# Variants of a minibinder against DgoR

The target was the D-galactonate repressor DgoR from Enterobacteriaceae.

Target sequence: MTLNKTDRIVISLGKQIVSGKYVPGSALPAEAELCEEFETSRNIIREVFRSLMAKRLIEMKRYRGAFVAPRNQWNYLDTEVLQWVLENDYDRVLSAR

Starting binder sequence: SDEEEEAAQEAAAPDPKDRLVLRAVMRPIKDFFRAHPQYSRADYRAAMRRLFRLLKEEIKRKQ

Predicted starting complex, target first:
Amino acid sequence: MTLNKTDRIVISLGKQIVSGKYVPGSALPAEAELCEEFETSRNIIREVFRSLMAKRLIEMKRYRGAFVAPRNQWNYLDTEVLQWVLENDYDRVLSAR
Amino acid sequence: SDEEEEAAQEAAAPDPKDRLVLRAVMRPIKDFFRAHPQYSRADYRAAMRRLFRLLKEEIKRKQ
Repeated sequence: MTLNKTDRIVISLGKQIVSGKYVPGSALPAEAELCEEFETSRNIIREVFRSLMAKRLIEMKRYRGAFVAPRNQWNYLDTEVLQWVLENDYDRVLSAR
Repeated sequence: SDEEEEAAQEAAAPDPKDRLVLRAVMRPIKDFFRAHPQYSRADYRAAMRRLFRLLKEEIKRKQ
């Protein structure tokens, strides 16, 4: 089946988290900013956040929004998480020269 | 043992950079399972087998 919009955004943000664009402990952009960036609804962004929480890539902090989880909390049982981490670390090793 | 199997998979990687990548990814996975003892040893082995498969695919994709 083709990827729906939620899935595409999950992949995009998931890869950004894994690559360190948003580092562990830092805040993600607010929902309104993400709606603008991805040209989508708040309902879609909330679905994206639920998926990222299921992958343990983010935590919701009361009154403060979504924050990137510590790297050792990420759900390496999730095949996508494992894939993104491996791809990132492979690219990072190649780039270190 | 799990350690022996992991060492064999690491040694089977085609070149030194692949082994380095493999070690770099294995470490946070080990830390994850250490921090979450509710997951079984079978869950750990499945994650490691998946990692080894994905590394082979990544090496192939980069060729």

Every binding outcome here was computed from a predicted structure, and nothing was measured.

1. Changing V to H at position 21, in the binder's second helix, was predicted to be damaging. Valine had rested against D89, Y90 and V93 on a target helix, whereas the mutant could not be placed reliably. The larger, more polar ring may have fitted this site poorly. The starting design remained the template.

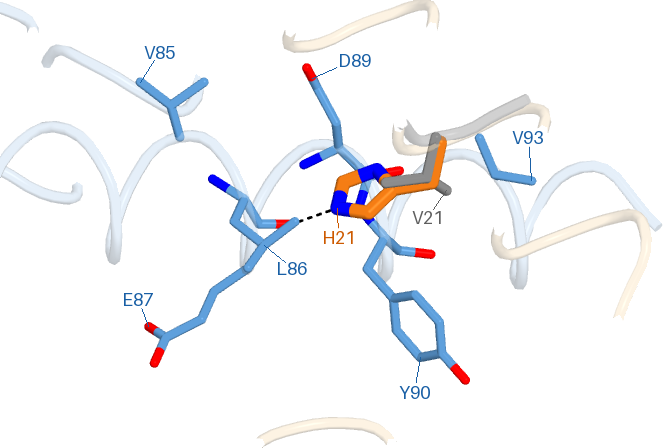
V to H at binder position 21, with the old side chain gray, the new one orange and target residues, including D89, Y90 and V93, blue. These views use one predicted model apiece and draw its polar contacts as dashes; a bond that most other predictions lack is treated as absent in the text.

2. P to I at position 28, in the same helix, was predicted to be highly advantageous, and this mutant became the template. Both residues lay against target Y76. Nearby, binder F32 exchanged target Q73 and W74 for L77, and binder I29 left target Y76. Because proline lacks a backbone amide hydrogen and strains a helix, the benefit plausibly came from its removal.

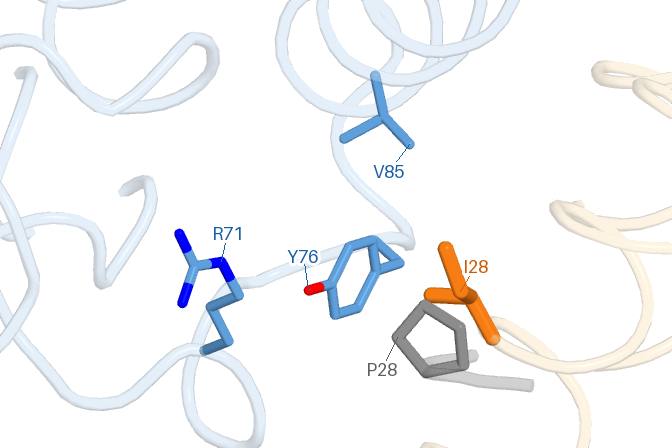
P to I at position 28, beside target R71, Y76 and V85.

3. A strongly damaging effect was predicted for D to H at position 18, in the second helix. Like aspartate, histidine touched target Y90 and formed a hydrogen bond with it. Binder K17 lost its contact with target L94, but that difference hardly explained so large a penalty.

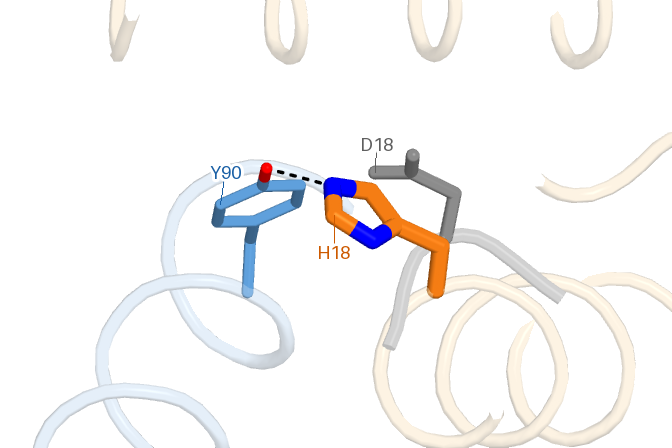
D to H at position 18, with target Y90.

4. In the third helix, L to M at position 54 was predicted to be tolerated, with no gain to warrant a new template. Methionine preserved leucine's contacts with target L82 and Q83 and also reached T79. One nonpolar chain of moderate size apparently served as well as the other.

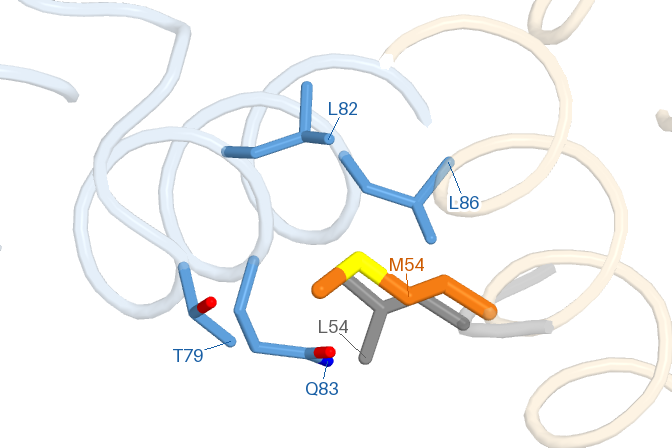
L to M at position 54, near target T79, L82, Q83 and L86.

5. The mutant with L to F at position 54 was predicted to be severely damaging to binding. Phenylalanine met target T79, L82 and Q83, just as methionine had, so the identity of its partners did not explain the result. A broad, rigid ring was probably harder to accommodate against this target helix than leucine or methionine.

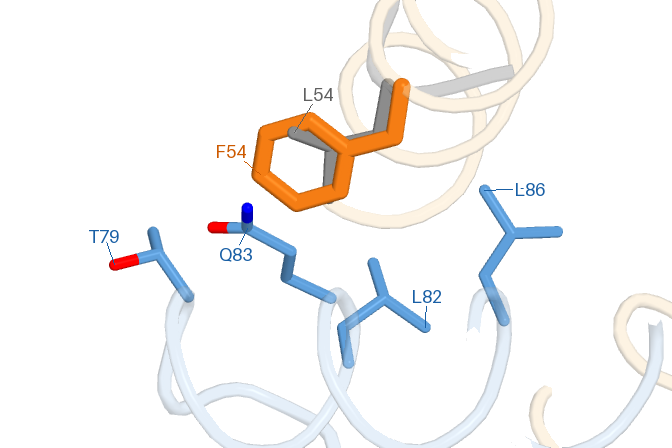
L to F at position 54, near target T79, L82, Q83 and L86.

6. Changing I to V at position 29, in the second helix, was predicted to be neutral. Isoleucine had leaned on target L82, which the shorter valine only grazed. That contact seemed to contribute little in this template, which kept its isoleucine.

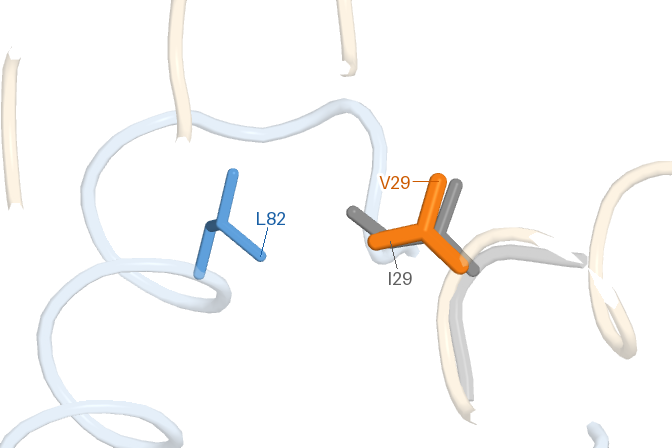
I to V at position 29, opposite target L82.

7. Together, K to M at position 17 and L to F at position 51 were predicted to be highly damaging. In the second helix, methionine extended lysine's contact with target L94 to V93 and R97. In the third, leucine had sat against target L82, while phenylalanine merely brushed L82 and L86. An ill-fitting ring or the lost charge could have been responsible, but neither change was tested alone.

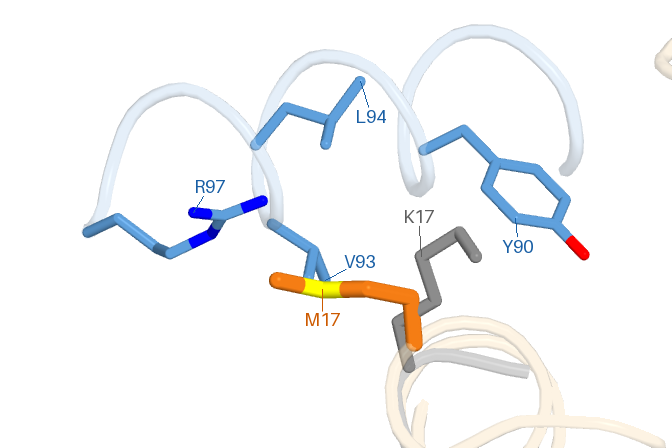
K to M at position 17, with target Y90, V93, L94 and R97.

8. For V to K at position 25, the prediction was strongly damaging. From the second helix, valine had nestled among target V85, L86 and D89; with lysine, no dependable binding arrangement emerged. Burying a long, charged chain beside two nonpolar residues presumably cost more than the nearby acid could repay.

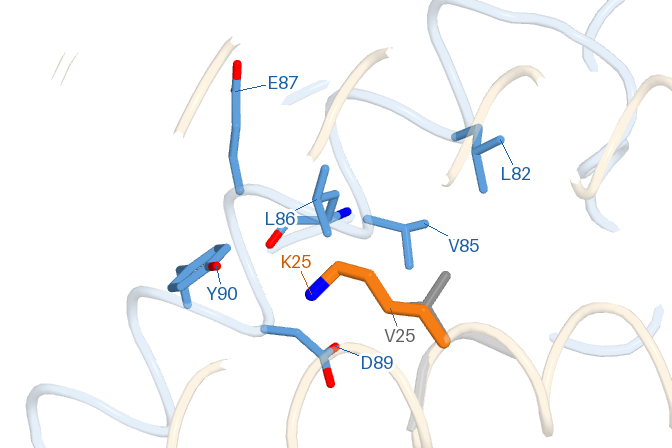
V to K at position 25, laid onto the template's pose, among target residues including V85, L86 and D89.

9. F to R at position 32, farther along the second helix, was predicted to be very damaging. The phenyl ring had covered target loop residues N75, Y76 and L77, but the mutant's placement was too uncertain to assign contacts. Charged, flexible arginine was probably a poor substitute for an aromatic surface.

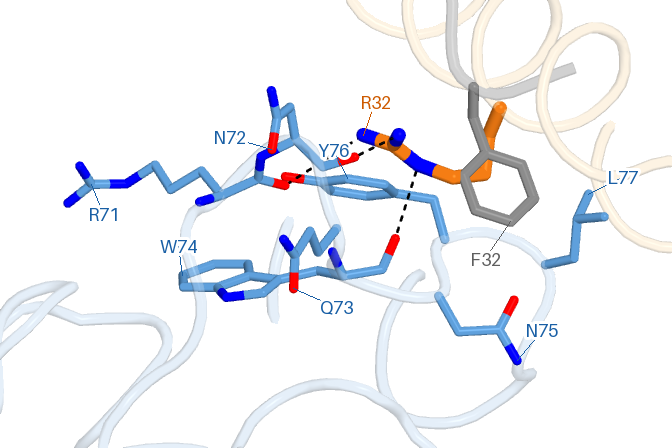
F to R at position 32, beside the target stretch from R71 to L77.

10. The change of L to F at position 20, in the second helix, was predicted to be tolerated. Either side chain touched only target V93, so the added bulk found no new partner. The template was left as it was.

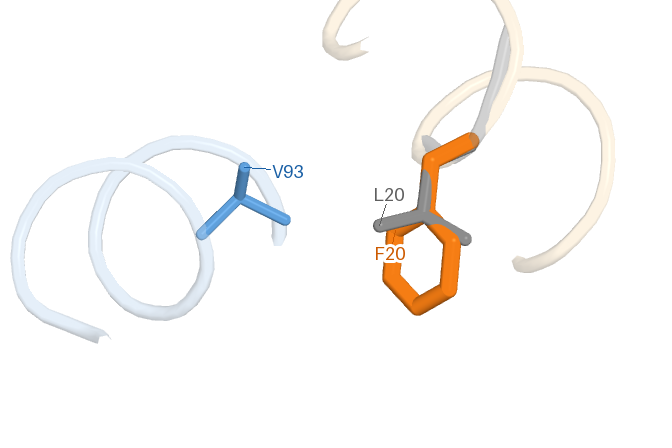
L to F at position 20, with target V93.

11. Changing I to K at position 28 was predicted to be advantageous, and lysine entered the template. It kept the contact with target Y76 and added a salt bridge to D89. Binder I29 also regained target Y76, and binder F32 regained target Q73 and W74. Lysine probably suited this mixed site because its hydrocarbon stem could lie along the ring while its charged tip reached the acid.

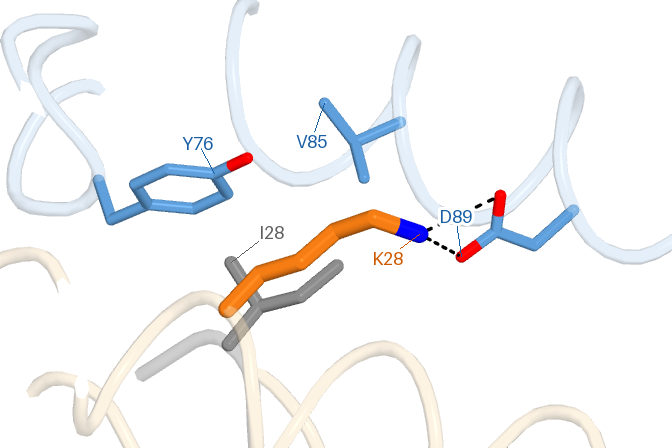
I to K at position 28, with target Y76, V85 and D89.

12. A neutral outcome was predicted for F to W at position 32. Tryptophan still covered target W74 through L77 and formed hydrogen bonds to the backbone of N72 and W74. However, neither it nor binder H36 now lay against target Q73. These gains and losses may have cancelled, and phenylalanine was retained.

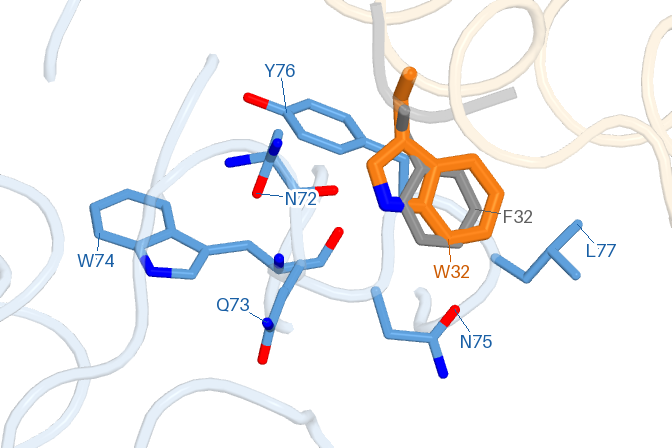
F to W at position 32, along target N72 to L77.

13. E to Y at position 58, in the third helix, was predicted to be tolerated and was not carried forward. Glutamate had touched target Y90 while sitting near the similarly charged E87; tyrosine contacted both without that repulsion. Binder K28 gained target V85, but binder K62 lost its packing against target Y90, perhaps offsetting any benefit.

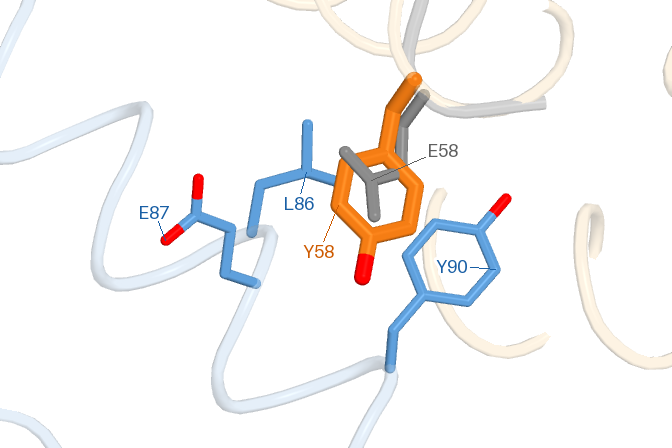
E to Y at position 58, near target L86, E87 and Y90.

14. The mutant carrying K to R at position 17 was predicted to be neutral for binding. Arginine conserved both the positive charge and the contacts with target V93 and L94, consistent with the two long side chains being interchangeable here. Lysine stayed in the template.

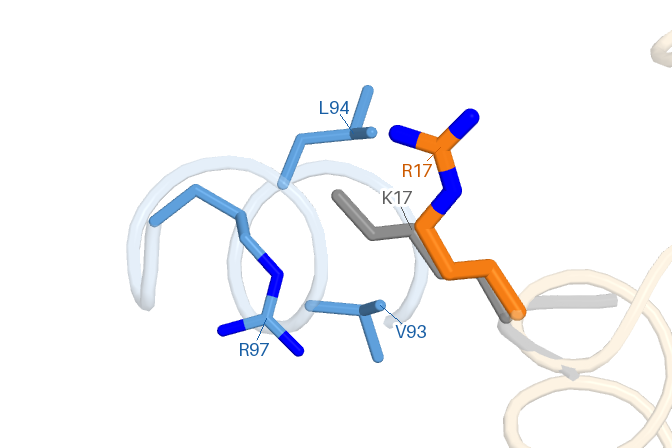
K to R at position 17, beside target V93, L94 and R97.

15. Combining K to W at position 28 with E to V at position 58 was predicted to be severely damaging. Tryptophan spread across target R71, Y76, V85 and D89 but gave up the salt bridge, and binder V25 lost target D89. Residue 58 shifted from target Y90 to L86, while binder R61 gained a salt bridge to target E87. Weakened recognition of target D89 and Y90 was a possible cause, although the two changes could not be judged separately.

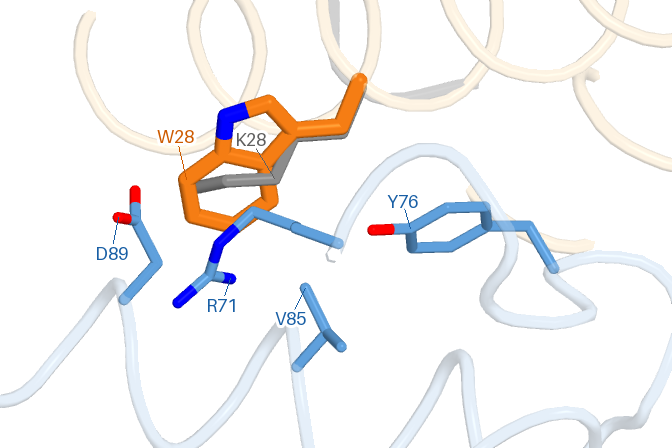
K to W at position 28, among target R71, Y76, V85 and D89.

16. F to Y at position 32, paired with R to N at position 50, was predicted to be tolerated, leaving the template unchanged. Tyrosine held on to target Q73 through Y76 and added a hydrogen bond to N75, but lost L77. In the third helix, asparagine kept arginine's hydrogen bond to target T79 and its contact with L82, while losing the bond to the L77 backbone and the packing against T79. The preserved interactions may have sufficed, or opposing effects may have balanced.

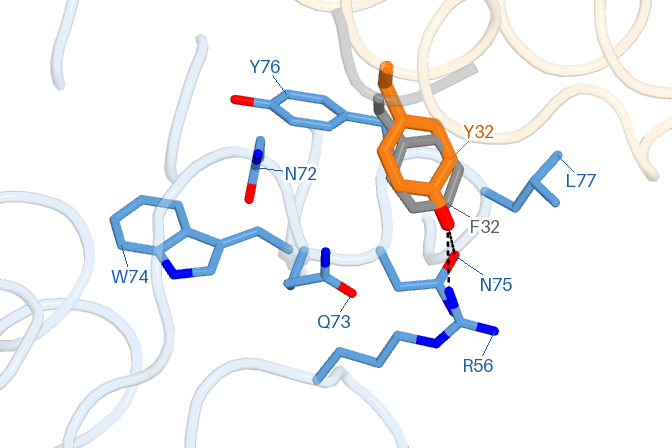
F to Y at position 32, with target R56 and N72 to L77.

17. A to L at position 13, together with D to H at position 18, was predicted to be advantageous, and both changes were kept. Residue 13, in a binder loop, made no lasting target contact in either form. Histidine maintained the hydrogen bond to target Y90 and added packing against it. Binder D43 and L55 gained target L77 and L86, respectively, although binder V25 lost target V85 and binder K28 approached the positive target R92. Since the histidine alone had been strongly damaging in mutant 3, its effect apparently depended on binder L13, K28 or both, in a way the contacts did not reveal.

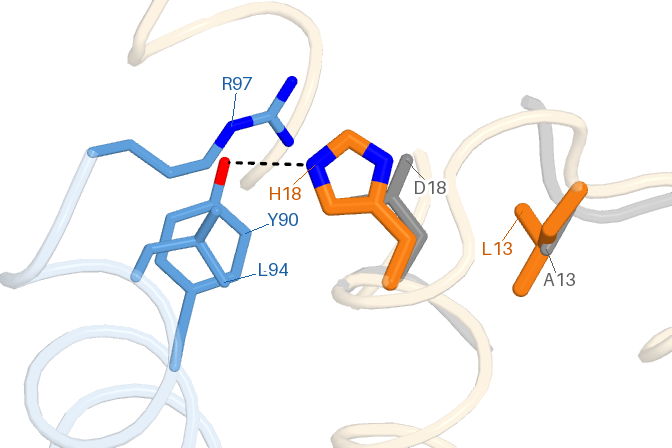
D to H at position 18 and A to L at position 13, with target Y90, L94 and R97.

Mutant 17 was the best design overall. Its three differences from the start, L13, H18 and K28, were together predicted to be highly advantageous.

Final binder sequence: SDEEEEAAQEAALPDPKHRLVLRAVMRKIKDFFRAHPQYSRADYRAAMRRLFRLLKEEIKRKQ

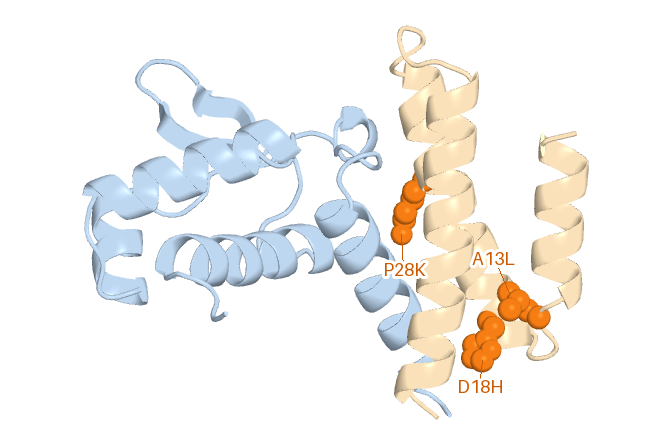
The whole final complex, with the target pale blue, the binder pale orange and side chains that differ from the start as orange spheres.

Against DgoR, the predictions favored two binder helices covering the target loop around Y76 and L77 and the helical surface from L82 to L94. On the binder's second helix, they favored compact, nonpolar valines at positions 21 and 25, an aromatic ring at 32, and lysine at 28 to span target Y76 and D89. Either lysine or arginine served at position 17, and positions 20 and 29 allowed modest variation among nonpolar residues. Histidine at 18, bonded to target Y90, was favored only in the company of binder L13 and K28.

On the third helix, the preferred design used leucine at position 51 against target L82 and L86, and a hydrogen-bonding side chain at 50 for target T79, while leucine or methionine suited 54. The predictions argued against histidine at 21, lysine at 25, proline at 28, arginine at 32 and phenylalanine at 54, and against pairing binder M17 with F51 or W28 with V58.